User: A tyrosine on a helix, beside a stretch of strands and loops, marks this site on a bacterial peroxiredoxin. What does a nanobody need to fit there?

Target: MNNKLGILVSSDRHIDHLIGITKAAYRAGKKVTIFLTNRAVLLTKNKKFTELEGLCHISLCSLCMESFKVDKPVPIVNEKDFGTQMRNVVIMKECDRYIVL

Starting nanobody: DVQLVESGGGLVQPGGSLRLSCAASGFTFSEYAMSWFRQAPGKEREFIGAINWNGSRIYYAVSEKGRFTISRDNSKNTLYLQMNSLRPEDTAVYYCAADEGFYPGGRFEFYDYWGQGTLVTVSS

In silico complex, binder last:
Amino acid sequence: MNNKLGILVSSDRHIDHLIGITKAAYRAGKKVTIFLTNRAVLLTKNKKFTELEGLCHISLCSLCMESFKVDKPVPIVNEKDFGTQMRNVVIMKECDRYIVL
Amino acid sequence: DVQLVESGGGLVQPGGSLRLSCAASGFTFSEYAMSWFRQAPGKEREFIGAINWNGSRIYYAVSEKGRFTISRDNSKNTLYLQMNSLRPEDTAVYYCAADEGFYPGGRFEFYDYWGQGTLVTVSS
């Protein structure tokens, strides 16, 4: 049994909730994987974004980065993890729990 | 096939030093965070430290700070552990582990790939 939690984020308005949920999940022993799509890619420019470092694995939609004009480099996201919606499908399949913010 | 192979273990006297290596193959080493763990006889697997994919962040277990140094050479697909001032209580099998995410909290369940281990014996 895996303790993997997937989180899909599509809004740029809930950074505090994302951080809070991620911290709580990490403390509860969950391996957290986050996919940022749509406006959520703007969260990579938020000052608080780096609070997620070490608590989760973050991937994001590269086309959304272009659409919302978010420049590289981005903090705490490995460049191999700039992907497509296929990455989100993989997260949904691999995680024990999956939530949308 | 992913492989992690530790080497450099052996018998060393108290106060001595050893450098362990972890050779990686079967995946793009520079895309993975790496960690060292150890397991002494009769004990649970213990976190030593973790290093992110490019080496810009390195975290050590509090108990090991100052004696052990983690480094990586992405051009050689190799992770290192330099151990100084070795003590008999450092006797253990040492493992390297890899994961796409960087988790410096020491949770061994989070690591996808593991080496077979190399034995370090510290005895007078």

Expert: The structures and binding effects described here all come from computation, not from experiment. Numbering runs sequentially along each chain, without an antibody scheme. In the starting model, the nanobody's CDR3 loop covers that tyrosine, Tyr26, along with the target's Lys31 and His57, while CDR1 and CDR2 reach the target loop around Asn78. Each candidate is compared with the parent, meaning the best design so far.

User: One candidate changes phenylalanine 102 to aspartate and arginine 107 to valine, both in CDR3. Phe102 grazes the target's Gly54 and Leu55, and Arg107 hydrogen-bonds to its Tyr26 backbone. Is this better, worse or the same?

Expert: Far worse, by prediction, with no reliable placement on the target. A charge replacing an aromatic ring may unsettle the loop, but the effects of the two substitutions cannot be separated.

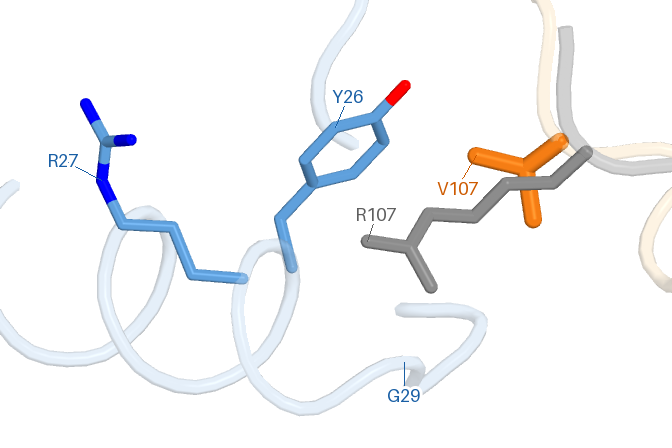
Arginine 107 to valine, overlaid on the parent's pose, with the old side chain gray, the new one orange and target residues Tyr26, Arg27 and Gly29 blue. These views use one predicted model apiece and draw its polar contacts as dashes; the text counts only contacts that most of the models share.

User: In CDR3, Glu100 lies against the target's His57 and forms a salt bridge with its Lys80. Is glutamate 100 to tryptophan harmful or helpful to the complex?

Expert: Very harmful in the model, which finds no convincing complex. Tryptophan cannot pair with the lysine's charge, and its bulk probably fits this polar spot poorly.

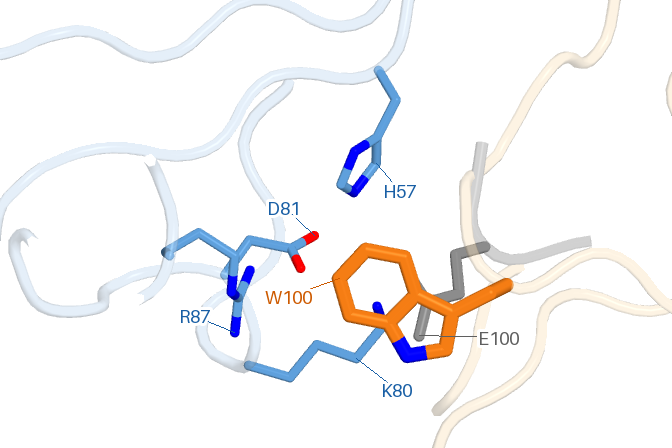
Glutamate 100 to tryptophan, with target residues His57, Lys80, Asp81 and Arg87.

User: Does tyrosine 103 to serine improve binding? This CDR3 tyrosine rests on the target's Lys31, Leu55 and Cys56 and hydrogen-bonds to the backbone of its Val32 and His57.

Expert: No, predicted binding is far worse, and the nanobody's position becomes uncertain. Serine keeps a hydroxyl, but is probably too short to reach those backbone groups or fill the ring's space.

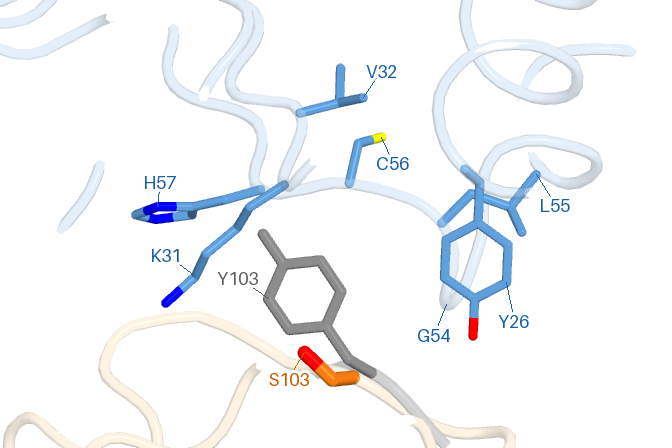
Tyrosine 103 to serine, with target residues including Lys31, Val32, Leu55 and His57.

User: Phe110, in CDR3, sits against the target's Tyr26, Gly29, Lys30 and Lys31, and its backbone hydrogen-bonds to that last lysine. Is phenylalanine 110 to asparagine harmful or helpful?

Expert: Harmful, the prediction suggests. The backbone bond survives, but the packing goes, and the binder's Tyr103 also loses contact with the target's Lys31 and Val32. A small amide seems a poor replacement for a ring that can lie along the carbon chains of lysines.

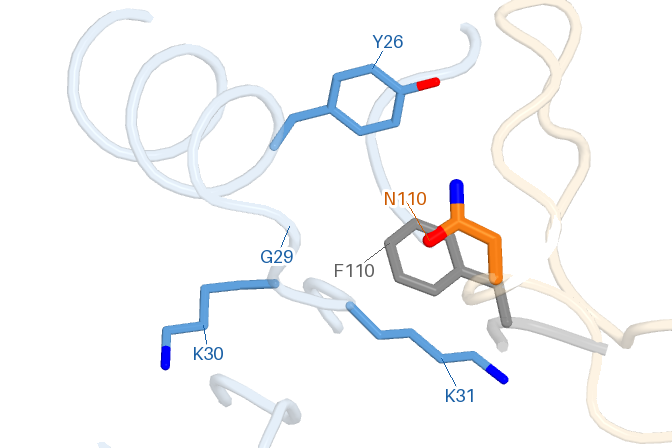
Phenylalanine 110 to asparagine, with target residues Tyr26, Gly29, Lys30 and Lys31.

User: On that same patch, is phenylalanine 110 to tyrosine better than the parent, worse or the same?

Expert: Worse, as modelled. Tyr110 still meets the target's Tyr26, Lys30 and Lys31 and adds a hydrogen bond to the Lys30 backbone, but no longer rests on Gly29. The new bond may not repay the cost of accommodating a hydroxyl and stripping away its water.

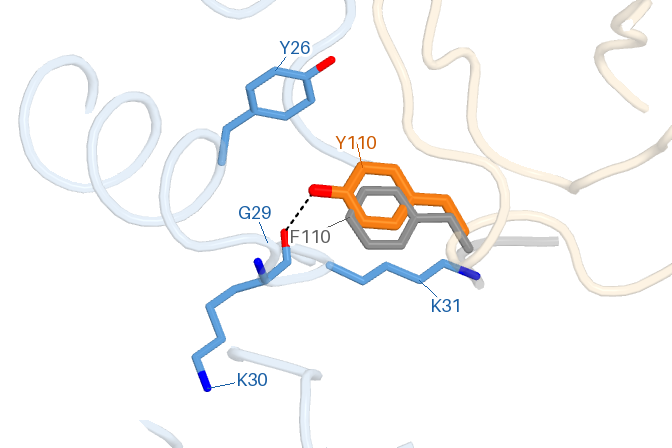
Phenylalanine 110 to tyrosine, with target residues Tyr26, Gly29, Lys30 and Lys31.

User: Does phenylalanine 102 to threonine harm or help the complex? The ring only brushes the target's Gly54 and Leu55.

Expert: It is predicted to harm it. The nanobody shifts, leaving Thr102 in faint contact with the target around His57, Asn78 and Asp81. The binder's Gly106 gains a backbone hydrogen bond to the target's Tyr26, but Tyr103 loses its hold on the target's Lys31, Val32 and Leu55. The ring at 102 may therefore help position its neighbor.

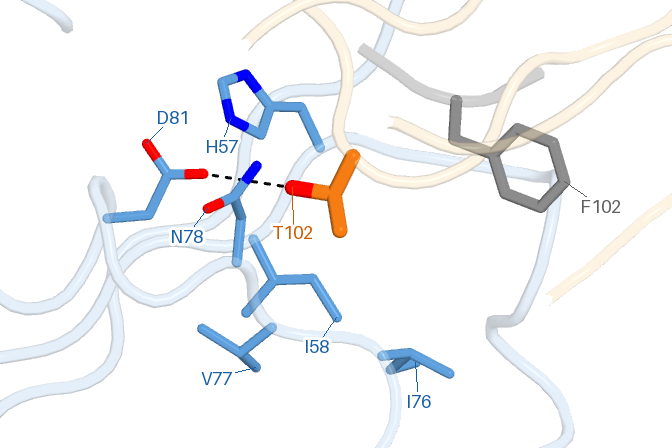
Phenylalanine 102 to threonine, with the parent overlaid on the new pose near target residues including His57, Ile76, Asn78 and Asp81.

User: In CDR2, Trp53 leans on the target's Ile76 and Asn78. Does tryptophan 53 to asparagine make the nanobody bind better?

Expert: No, it is expected to bind worse. Asn53 just skims the target's Asn78, and the binder's Glu100 loses its packing and salt bridge with Lys80. The broad indole probably steadies the nanobody against this whole target loop.

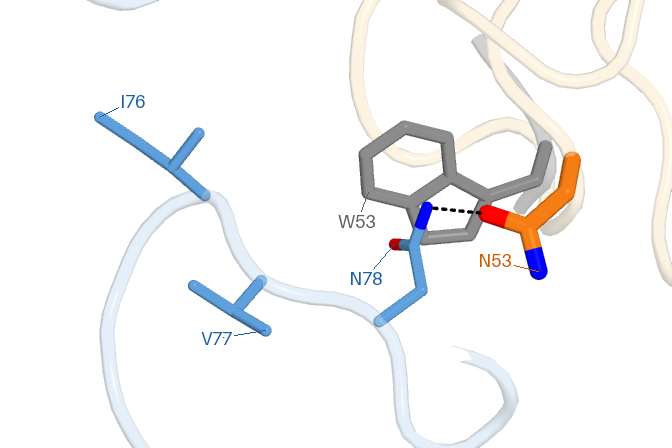
Tryptophan 53 to asparagine, with target residues Ile76, Val77 and Asn78.

User: Is glycine 101 to glutamine, together with tyrosine 103 to glutamate, harmful or helpful? In CDR3, Gly101 hardly reaches the target's His57, while Tyr103 nestles between its Lys31 and Leu55.

Expert: Very harmful, apparently, as no dependable complex is predicted. Glutamate would put a charge where the ring packs, and glutamine could restrict the loop. Either or both may be responsible.

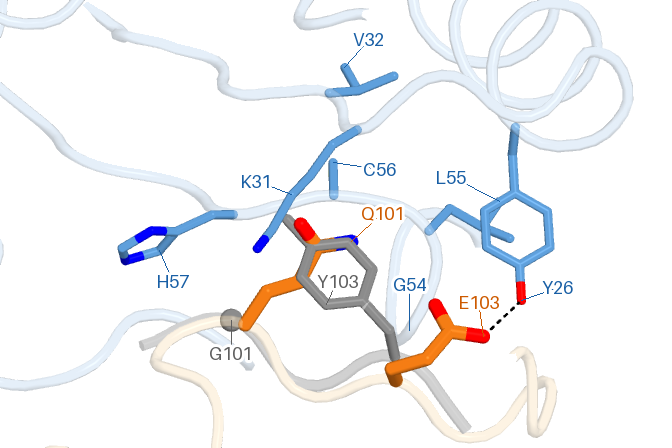
Tyrosine 103 to glutamate and glycine 101 to glutamine, with target residues including Lys31, Leu55 and His57.

User: How does phenylalanine 110 to proline compare with the parent? Phe110 engages the target's Lys31 through both ring and backbone.

Expert: It comes out far worse in the prediction, with no settled binding position. Proline removes the aromatic surface and constrains the backbone, so it could disrupt both kinds of contact at once.

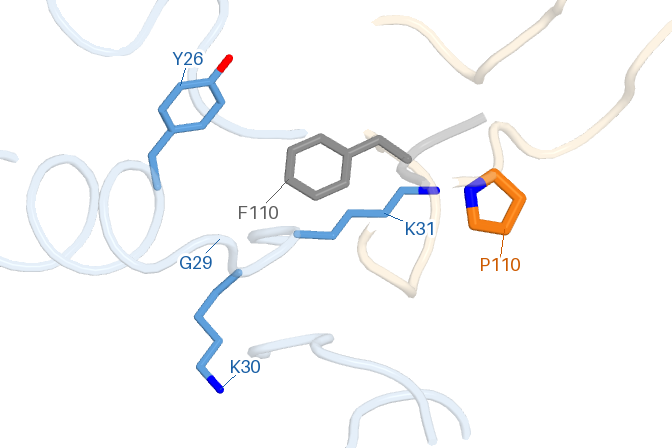
Phenylalanine 110 to proline, overlaid on the parent's pose, with target residues Tyr26, Gly29, Lys30 and Lys31.

User: Is tyrosine 103 to proline harmful or helpful to the complex? This is the tyrosine that reaches the backbone of the target's Val32 and His57.

Expert: Strongly harmful, as computed, and no trustworthy arrangement emerges. Like serine and glutamate, proline lacks the hydroxyl-tipped aromatic ring that this spot seems to need. The starting design remains the parent.

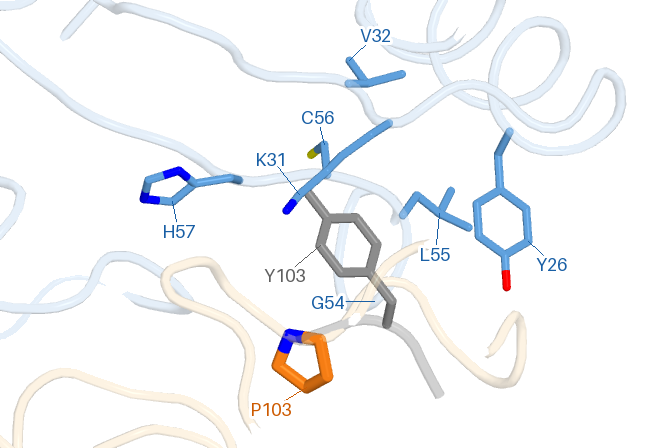
Tyrosine 103 to proline, with target residues including Lys31, Val32, Cys56 and His57.

User: Does arginine 107 to phenylalanine improve binding? The arginine's contact is its hydrogen bond to the target's Tyr26 backbone.

Expert: Yes, predicted binding goes up, and this candidate becomes the parent. Phe107 lies against the target's Tyr26 and Gly29. Covering that surface with a nonpolar ring is plausibly worth more than a hydrogen bond from a long, flexible side chain.

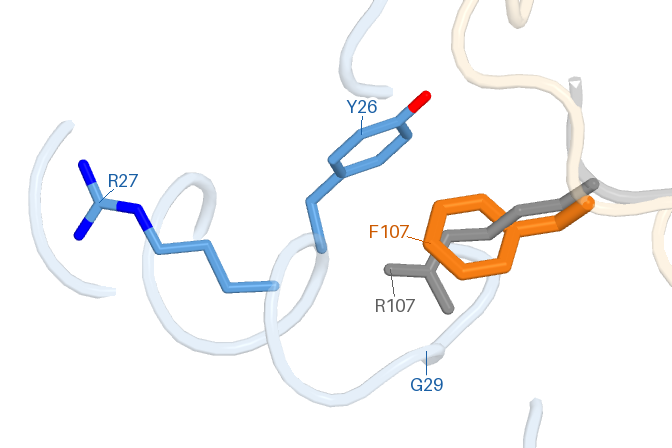
Arginine 107 to phenylalanine, with target residues Tyr26, Arg27 and Gly29.

User: Pro104, in CDR3, presses on the target's Gly54. Is proline 104 to phenylalanine harmful or helpful?

Expert: Very harmful, it appears, since the model cannot place the nanobody with confidence. Contact with a glycine means a close approach to the target's backbone, which may leave too little room for a phenyl ring.

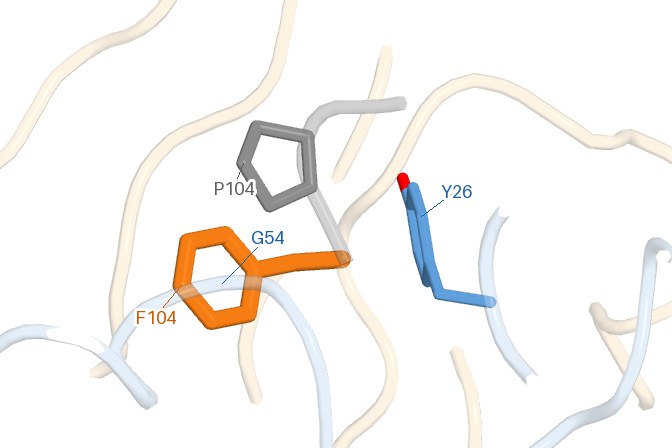
Proline 104 to phenylalanine, overlaid on the parent's pose, with target residues Tyr26 and Gly54.

User: Glu109, in CDR3, makes only glancing contact with the target's Asn3. Is glutamate 109 to tyrosine better, worse or the same?

Expert: Better, by prediction, so Tyr109 joins Phe107 in the parent. It packs against the target's Asn3 and Gly29 and hydrogen-bonds to the Gly29 backbone. Tyrosine offers a flat face and a hydrogen-bond donor, both missing from glutamate, which likely explains the gain.

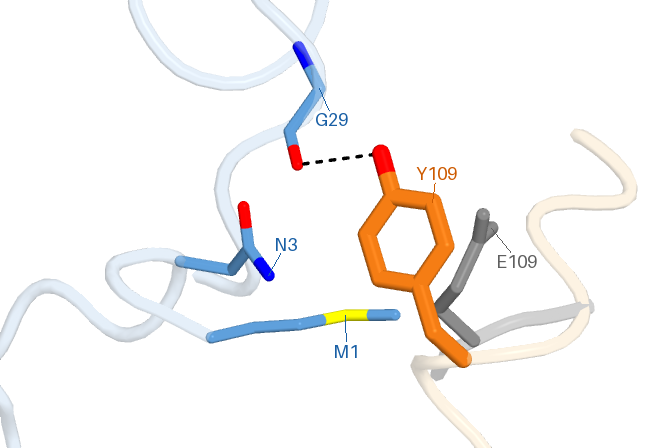
Glutamate 109 to tyrosine, with target residues Met1, Asn3 and Gly29.

User: In this parent, Phe102 lightly touches the target's Gly54, Leu55 and Cys56. Does phenylalanine 102 to tyrosine harm or help the complex?

Expert: It harms the predicted complex greatly, leaving no well-defined pose. The old ring's faint contacts do not explain so large an effect from an added hydroxyl.

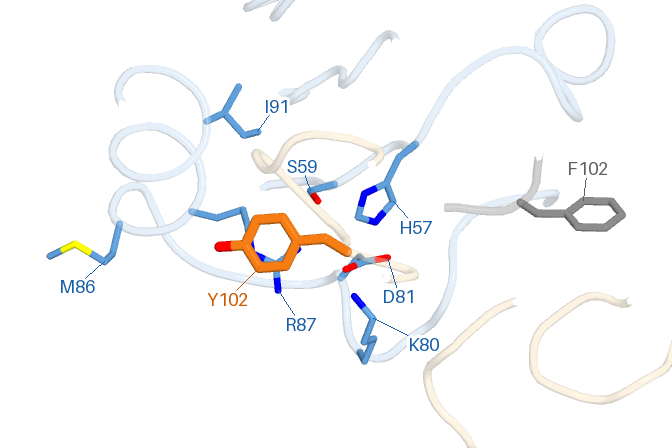
Phenylalanine 102 to tyrosine, overlaid on the parent's pose, with target residues including His57, Lys80, Asp81 and Arg87.

User: Phe107 covers the target's Tyr26 and Gly29. Does phenylalanine 107 to proline make the nanobody bind better?

Expert: Yes, modelled binding improves, and Pro107 replaces Phe107 in the parent. The proline has no lasting contact with the target. However, the backbones of the binder's Pro104 and Gly106 now hydrogen-bond to the target's Tyr26, taking over from Gly105, and Tyr103 gains packing against the target's His57. Proline probably helps by holding the loop in a suitable shape.

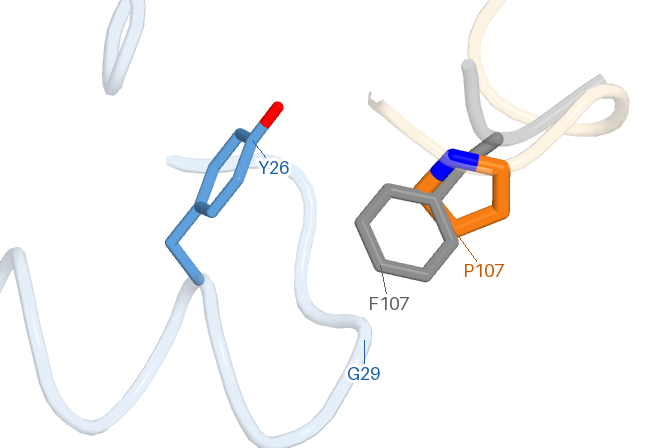
Phenylalanine 107 to proline, with target residues Tyr26 and Gly29.

User: Is phenylalanine 102 to tyrosine, combined with proline 104 to isoleucine, harmful or helpful? Phe102 grazes the target from Gly54 to Cys56, while Pro104 rests on its Gly54 and makes a backbone hydrogen bond to its Tyr26.

Expert: Helpful, according to the prediction, and both substitutions are kept. Tyr102 packs against the target's Glu53. Ile104 retains the proline's contacts and adds a backbone-to-backbone hydrogen bond with Gly54, plausibly through the amide hydrogen that proline lacks. Neither can take sole credit: Ile104 is never seen alone, and Tyr102 alone fares badly in a different parent, the one with Phe107.

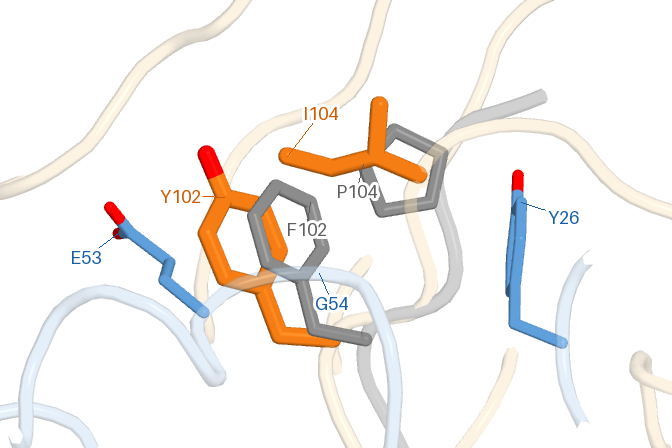
Proline 104 to isoleucine and phenylalanine 102 to tyrosine, with target residues Tyr26, Glu53 and Gly54.

User: Which candidate ranks highest overall?

Expert: That one, which differs from the start by Tyr102, Ile104, Pro107 and Tyr109. It is predicted to be far better than the starting design, with a confidently modelled interface.

Its sequence: DVQLVESGGGLVQPGGSLRLSCAASGFTFSEYAMSWFRQAPGKEREFIGAINWNGSRIYYAVSEKGRFTISRDNSKNTLYLQMNSLRPEDTAVYYCAADEGYYIGGPFYFYDYWGQGTLVTVSS

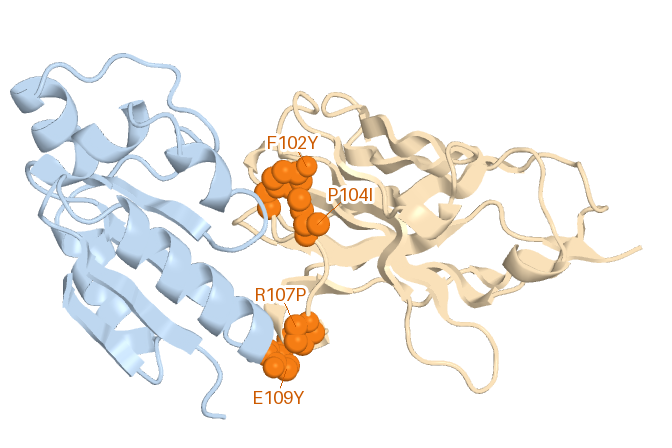
The whole final complex, with the target pale blue, the nanobody pale orange and the side chains that differ from the start as orange spheres.

User: What does this target want from a binder, then?

Expert: The predictions favor an aromatic CDR3 surface around the target's Tyr26 and Lys31. The binder's Tyr103 combines packing with hydrogen bonding to the target's backbone, Phe110 supplies a plain nonpolar ring, and Tyr109 extends the contact to the target's Asn3 and Gly29. In CDR2, the large ring of Trp53 covers the target loop from Ile76 to Asn78. Salt bridges link the binder's Glu100, Asp112 and Arg57 to the target's Lys80, Lys31 and Glu53, respectively, though only Glu100 is probed by a substitution.

They also favor a loop whose backbone can hydrogen-bond to the target's Tyr26 and Gly54, here with proline at 107 and isoleucine at 104 accompanied by tyrosine at 102. They count against removing the aromatic rings at binder positions 53, 102, 103 and 110, adding a hydroxyl at 110, or putting a bulky aromatic at 100 or 104. Tyrosine at 102 is favored only in the company of Ile104 and Pro107, so those positions are best judged together.